User: The target is a bacterial DUF1778 domain-containing protein, or possibly one domain of it, and the binder is a nanobody.

Target sequence: MDNKTKIIAAYGVKEGKGKALVFEADLANKEDADFATDLEAVSATKPQNLQEFITRLVEVQKMPKQ

Starting nanobody: QVQLVESGGGLVQAGGSLRLSCAASGSSISGYFMGWYRQAPGKQRDFLAVILPGNKTLYADSVKGRFTISRDNAKNTAYLQMNSLKVEDTAVYYCAAIDDYDPDVYYWGQGTQVTVSS

Predicted structure:
Amino acid sequence: MDNKTKIIAAYGVKEGKGKALVFEADLANKEDADFATDLEAVSATKPQNLQEFITRLVEVQKMPKQ
Amino acid sequence: QVQLVESGGGLVQAGGSLRLSCAASGSSISGYFMGWYRQAPGKQRDFLAVILPGNKTLYADSVKGRFTISRDNAKNTAYLQMNSLKVEDTAVYYCAAIDDYDPDVYYWGQGTQVTVSS
């Protein structure tokens, strides 16, 4: 049985519309939880397209985690 | 510099499956984000899926559950398994490699045609 949570990230949001990205996370797993947090952080910067989303995700992932 | 060649496209009936391959040369894909996109005539290029160097995957909501991205670093190849195909999946499918060191740089294949008939 797969106990995963669907995490939605977004890019290209204009006038309440945008593109959704899906990650299925096991939030009890620290790596998955950290990745979900990274996805949310990148979404909050309102990347205009997927290339910007990916670029910012790479940069966030290089940051130390506590 | 990495060169990408897609294969596995073709004609398939609705409800069918296809597996696309993206063979890479020039560099190992182990350090790249590997992605799949598609473009139907008269439409913008659509993102489908990406697999990260750590093997985490992200999917466009429209294909989650039907498409699966994977890679085999030993064969230097990325894959897109497409199940439950619909006529609206008809498009040219492109593989992309995105450099982890410089993610503004994308390398693209030439594309492979997928045609889904009703």

How does this design sit on the target?

Expert: All structures and binding effects here are predicted by computation, and none is measured. Numbering runs sequentially along each chain, without an antibody scheme.

The nanobody covers a site made of strands and helices. Its Tyr59 and Asp61 form backbone hydrogen bonds with the target's strand residues Val22 and Ala20, while its Lys64 pairs with Glu24. Nearby, CDR2 residues Leu52, Lys56 and Leu58 lie against strand and helix side chains. The binder's Tyr37 and Phe47 cover the target's Leu50, and CDR1 and CDR3 meet the helical stretch from Gln51 to Val58.

This design is the first template. Each step mutates the template, the best design so far, and is compared with it.

User: What does Y59H do?

Expert: The binder's Tyr59, in CDR2, bonds backbone to backbone with the target's Val22. Histidine is predicted to be neutral, so the template stays. The hydrogen bond persists, probably because a main-chain contact depends little on the side chain.

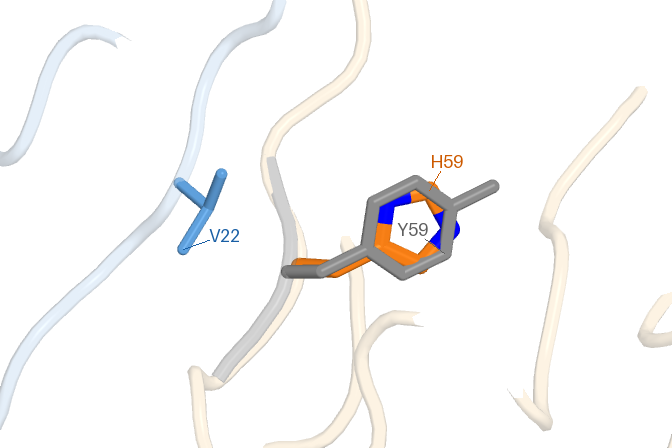
Y59H beside the target's Val22, with the old side chain in gray, the new one in orange and target residues in blue. The close-ups each come from a single predicted structure, whose polar contacts are dashed; a bond that most other predictions lack is treated as absent in the text.

User: And K56E, in the same loop?

Expert: The binder's Lys56 lies against the target's Phe23, Glu31, Asp32 and Phe35, forming a salt bridge with Asp32. The mutation is predicted to be harmful and is dropped. Glutamate keeps only the Phe35 contact. The likely cause is that it gives up the salt bridge and brings a negative charge to an acidic patch.

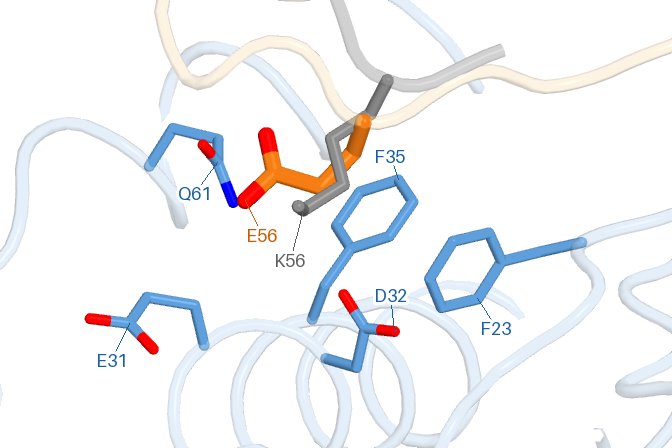
K56E with the target's Phe23, Glu31, Asp32 and Phe35.

User: How does L58E fare?

Expert: The binder's Leu58, also in CDR2, nestles against the target's Leu21, Val22, Phe23 and Leu39. Glutamate is predicted to diminish binding severely, and leucine stays. The variant cannot be placed reliably on the target, so its contacts are unknown. Burying a charge among nonpolar side chains is probably costly.

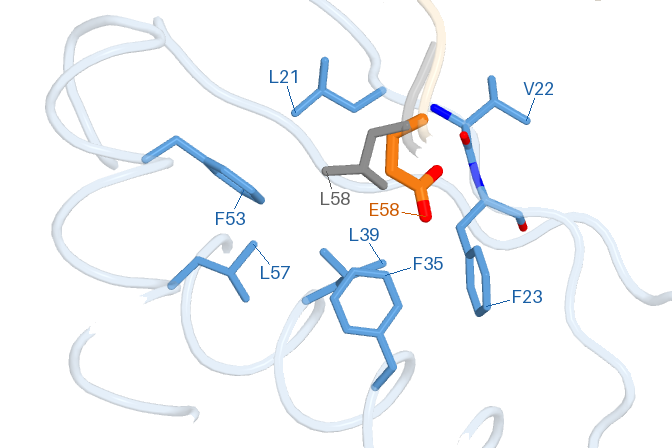
L58E laid onto the template's pose, with the target's Leu21, Val22, Phe23 and Leu39.

User: What about L58A?

Expert: This shortens the same leucine in the same hydrophobic cluster. It is predicted to be strongly deleterious and is rejected. Again, no dependable binding arrangement emerges. Since alanine is uncharged, the two variants together suggest that this spot needs nonpolar bulk to fill it.

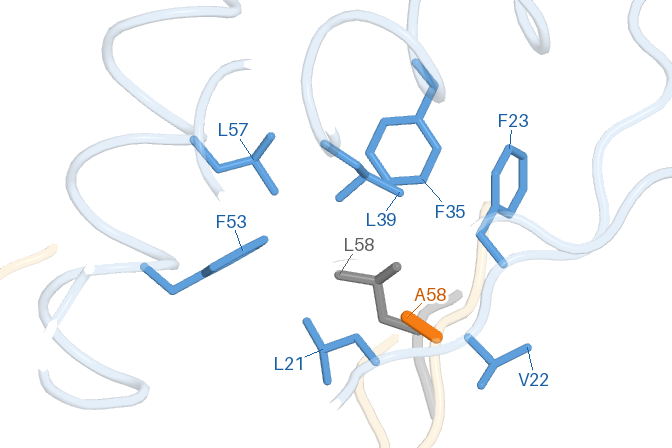
L58A with the target's Leu21, Val22, Phe23 and Leu39.

User: What happens with T57I?

Expert: The binder's Thr57, between those two CDR2 positions, only grazes the target's Val22 and Phe23. Isoleucine is predicted to boost binding, and it enters the template. Its contact is just as faint, so the interface does not explain the gain. Isoleucine favors extended backbones and might steady its neighbors.

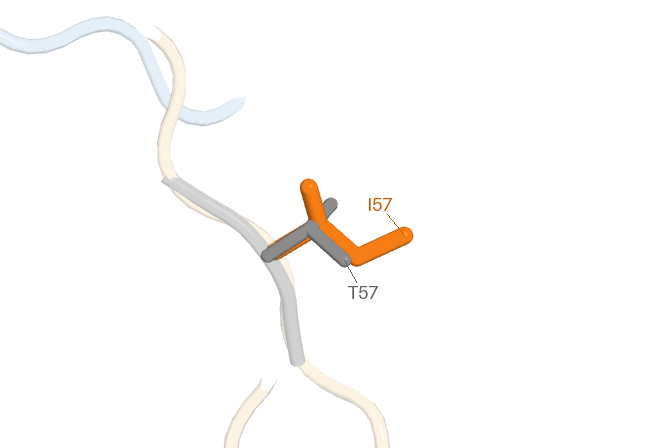
T57I, with no target residue near enough to be drawn.

User: How about V105I, in CDR3?

Expert: The binder's Val105 has no lasting contact with the target. The mutation is predicted to be harmless but brings no gain, so valine stays. Isoleucine does not engage the target either, which probably leaves its extra carbon little to do.

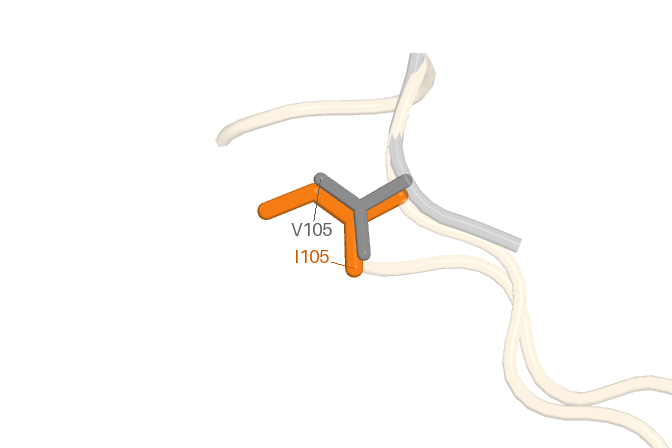
V105I, with no target residue within drawing range.

User: And Y106K, next to it?

Expert: The binder's Tyr106 rests against the target's Gln51. Lysine is predicted to be neutral and is not adopted. It hydrogen-bonds to Gln51, while the binder's Phe33 and Asp104 lose contacts that this template makes with the target's Ile54 and Thr55, respectively. The gain and losses may cancel.

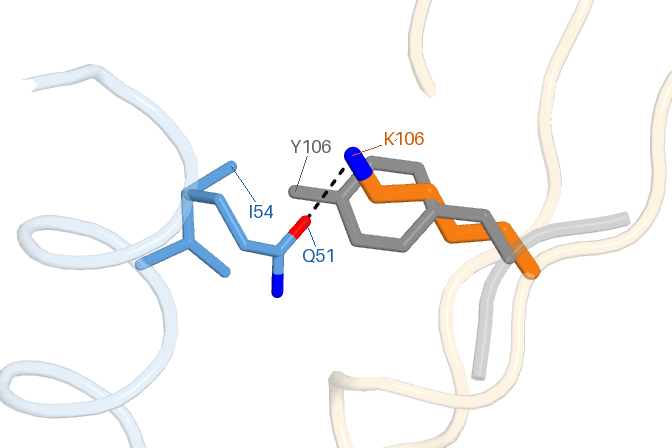
Y106K with the target's Gln51 and Ile54.

User: What does G54T do?

Expert: The binder's Gly54 sits in CDR2 without holding on to the target. Threonine is predicted to be beneficial and joins Ile57 in the template. It makes no stable contact either, so the reason is uncertain. Replacing flexible glycine may restrict the loop to shapes that suit the site.

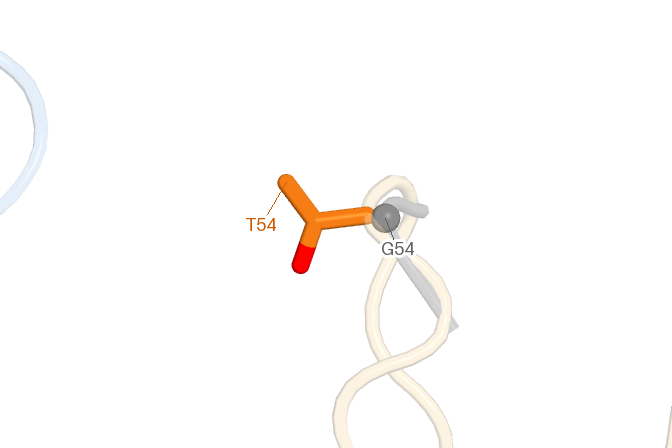
G54T, with no target residue close enough to show.

User: What comes of Y106D?

Expert: This again replaces the binder's tyrosine that leans on the target's Gln51. Aspartate is predicted to be deleterious and is discarded. It scarcely reaches Gln51, and the binder's Asp104 loses its hydrogen bonds to the target's Gln51 and Thr55. The binder's Tyr101 gains a backbone hydrogen bond to the target's Lys62, but its Lys64 comes near the like-charged Lys6 of the target. A short acidic side chain may unsettle this aspartate-rich loop.

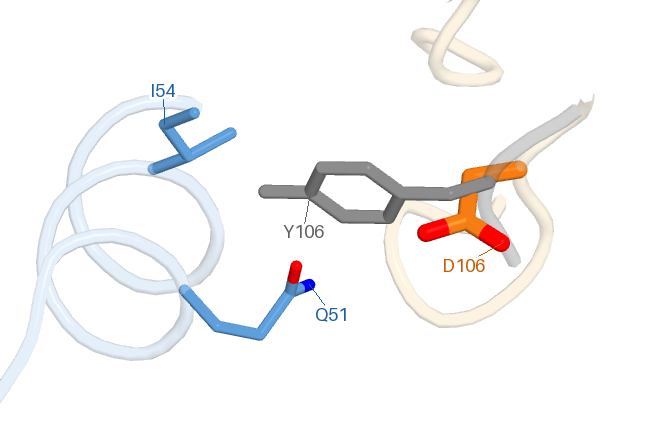
Y106D with the target's Gln51 and Ile54.

User: How does D104H turn out?

Expert: The binder's Asp104, in CDR3, makes a backbone hydrogen bond with the target's Gln51 and also bonds to Thr55. Histidine is predicted to be neutral, leaving the template as it is. It merely brushes both residues, which suggests that those bonds add little net stability, perhaps because water competes for them.

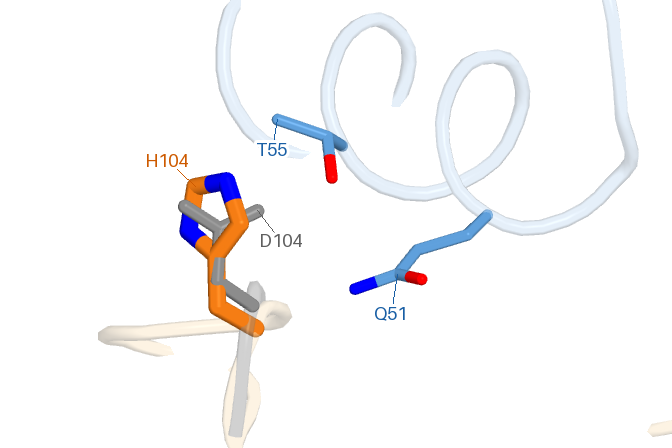
D104H with the target's Gln51 and Thr55.

User: And P103W?

Expert: The binder's Pro103, in CDR3, sits against the target's helix at Thr55 and Val58. Tryptophan is predicted to diminish binding, so proline remains. It touches the same residues, and the binder's Asp100 gains a backbone hydrogen bond to the target's Lys62. However, the binder's Ile98 loses its packing on the target's Ile54, and Asp104 loses its bonds to Gln51 and Thr55. Trading a compact, rigid ring for a bulky one probably shifts the loop.

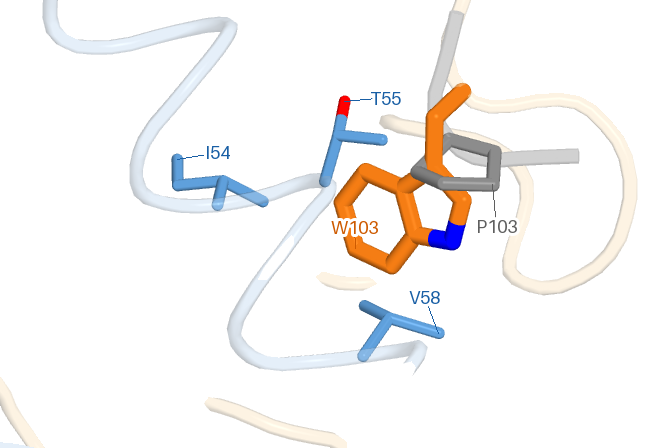
P103W with the target's Ile54, Thr55 and Val58.

User: What about Y101D?

Expert: The binder's Tyr101, in CDR3, just skims the target's Lys62. Aspartate is predicted to be neutral and is not kept. Despite the opposite charges, the contact stays marginal and no salt bridge appears.

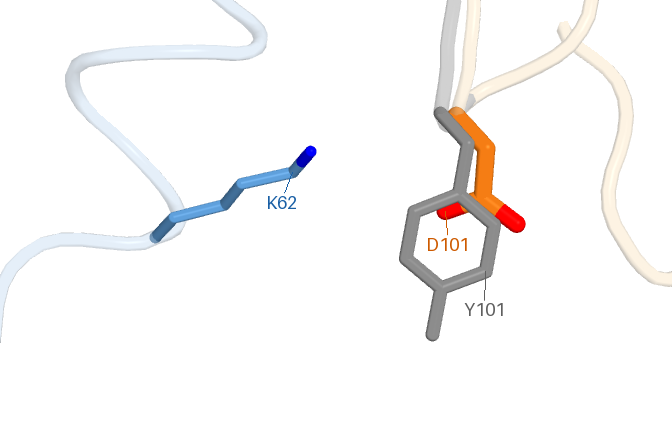
Y101D near the target's Lys62.

User: And Y101H?

Expert: This replaces the same binder tyrosine at the fringe of the target's Lys62. Histidine is predicted to be harmless, with no advantage, so tyrosine stays. It too hardly meets Lys62, although the binder's Asp100 now rests on the target's Val58. The position seems too peripheral for either mutation to matter.

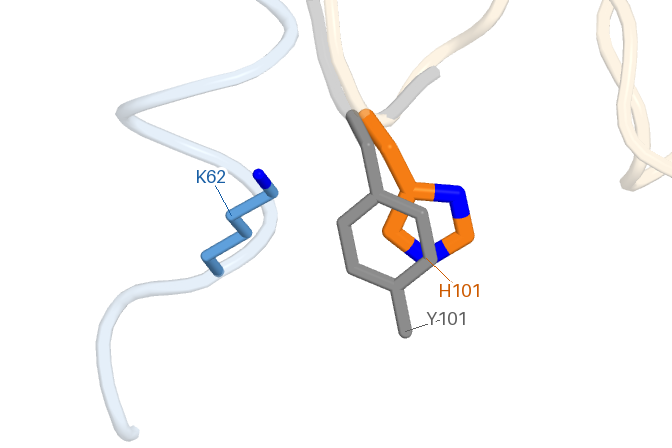
Y101H near the target's Lys62.

User: What does D100I do?

Expert: The binder's Asp100, in CDR3, has only glancing contact with the target's Val58 and Lys62. Isoleucine is predicted to leave binding about unchanged and is passed over. It makes a backbone hydrogen bond with Lys62, but its nonpolar side chain apparently finds little to pack against.

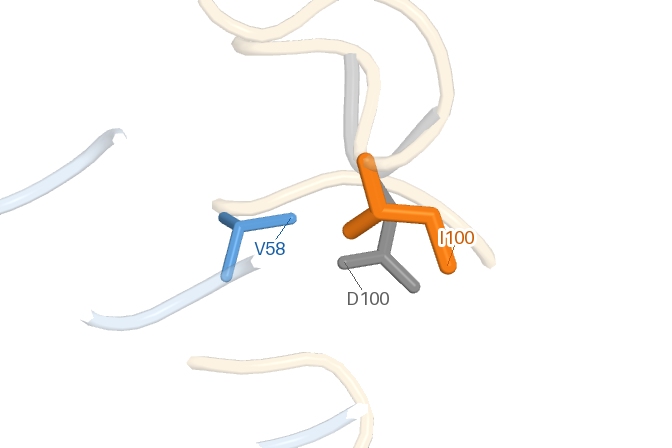
D100I near the target's Val58.

User: How does Y106F fare?

Expert: This removes only the hydroxyl from the binder's tyrosine beside the target's Gln51. It is predicted to be harmful, and the template keeps tyrosine. Phenylalanine still lies against Gln51, so the contacts do not account for the loss. With lysine tolerated and aspartate not, the position may prefer a long side chain with a polar tip.

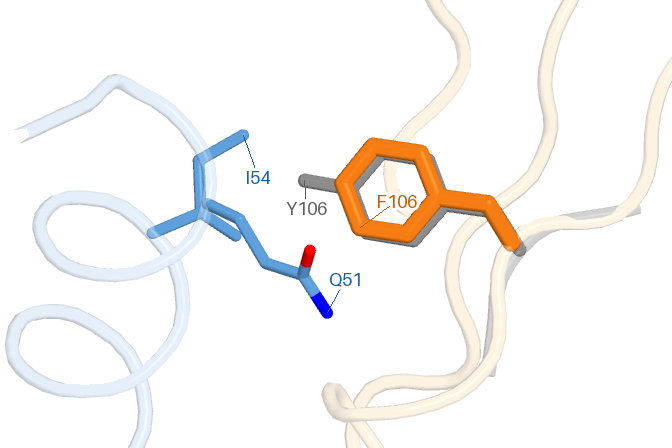
Y106F with the target's Gln51 and Ile54.

User: What happens with F33L, in CDR1?

Expert: In the current template, the binder's Phe33 presses on the target's Ile54 and Val58. Leucine is predicted to be helpful and is carried forward with Thr54 and Ile57. It keeps only the Val58 contact, and the binder's Asp104 loses its backbone bond to the target's Gln51. Those losses do not explain a gain, though a smaller hydrophobic side chain may fit the helix with less strain.

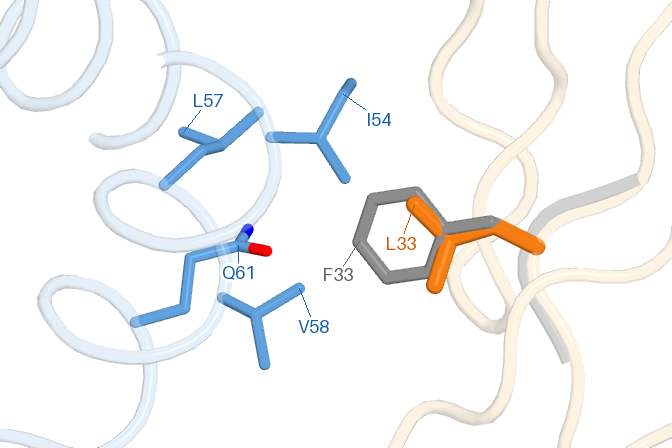
F33L with the target's Ile54, Leu57, Val58 and Gln61.

User: And I98F?

Expert: The binder's Ile98, in CDR3, now makes only light contact with the target's Ile54. Phenylalanine is predicted to be deleterious and is left out. It does pack against Ile54, and the binder's Pro103 gains contact with that residue and a backbone hydrogen bond to the target's Gln51. The added contacts leave the loss unexplained, although the ring may crowd the loop.

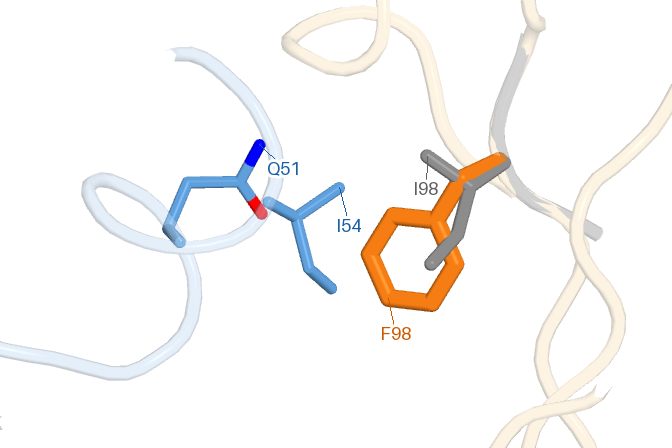
I98F with the target's Gln51 and Ile54.

User: What about S28T?

Expert: The binder's Ser28, in CDR1, forms no persistent contact with the target. The mutation is predicted to be neutral, so serine stays. Threonine also remains clear of the interface, where an added methyl presumably matters little.

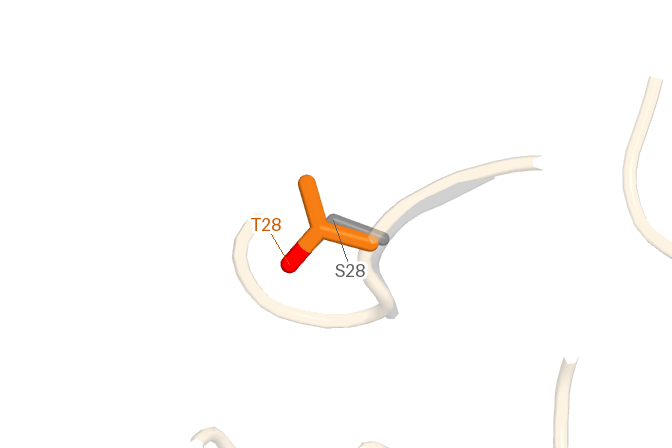
S28T, with no target residue near enough to appear.

User: How does V105I do on the present template?

Expert: The binder's Val105 still does not engage the target. As before, isoleucine is predicted to be neutral and is not taken up. It gains no contact, so the intervening mutations seem to have given this position no new role.

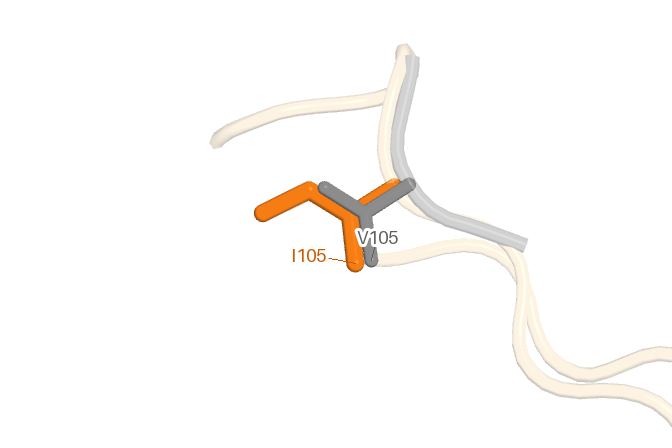
V105I on the updated template, with no target residue in drawing range.

User: Which design is best overall?

Expert: The one carrying T57I, G54T and F33L. It is predicted to bind far better than the starting design, and its interface is modelled with confidence.

Final sequence: QVQLVESGGGLVQAGGSLRLSCAASGSSISGYLMGWYRQAPGKQRDFLAVILPTNKILYADSVKGRFTISRDNAKNTAYLQMNSLKVEDTAVYYCAAIDDYDPDVYYWGQGTQVTVSS

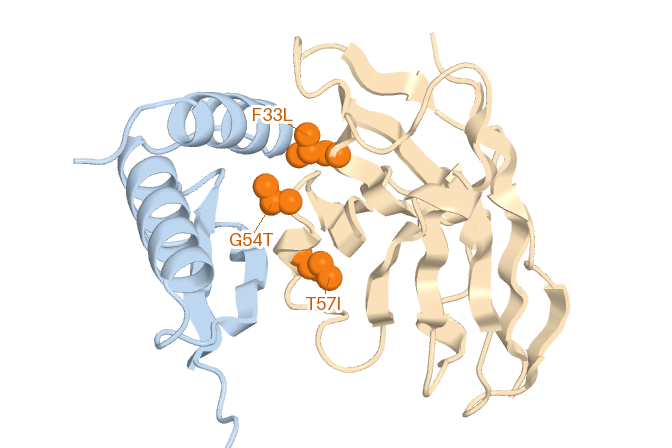
The whole final complex, with the target in pale blue, the binder in pale orange and the side chains that differ from the start as orange spheres.

User: So what does this target want from a binder?

Expert: The predictions favor a sizeable hydrophobic residue at binder position 58, where leucine finally lies against the target's Phe23, Phe35 and Leu39. They also favor a positive charge at 56, where lysine now bridges both of the target's acidic residues Glu31 and Asp32. Around these, the binder's Tyr59 and Asp61 pair with the target's strand through the backbone. The binder's Lys64 meets Glu24, its Tyr37 and Phe47 cover Leu50, and its Leu52 rests on Phe35, though these contacts go untested by mutation.

Against the target's helix around Val58, the predictions prefer compact nonpolar side chains: leucine at binder position 33, isoleucine at 98 and proline at 103. Position 106 appears to suit a long side chain with a polar end. Threonine at 54 and isoleucine at 57 are favored despite little direct contact, possibly through loop shape, while the mutations at 28, 59, 100, 101, 104 and 105 make little difference.

The predictions argue against acidic residues at binder positions 56, 58 and 106, against shrinking Leu58, against removing the hydroxyl of Tyr106, and against large aromatic rings at 98 and 103, even when they add contacts.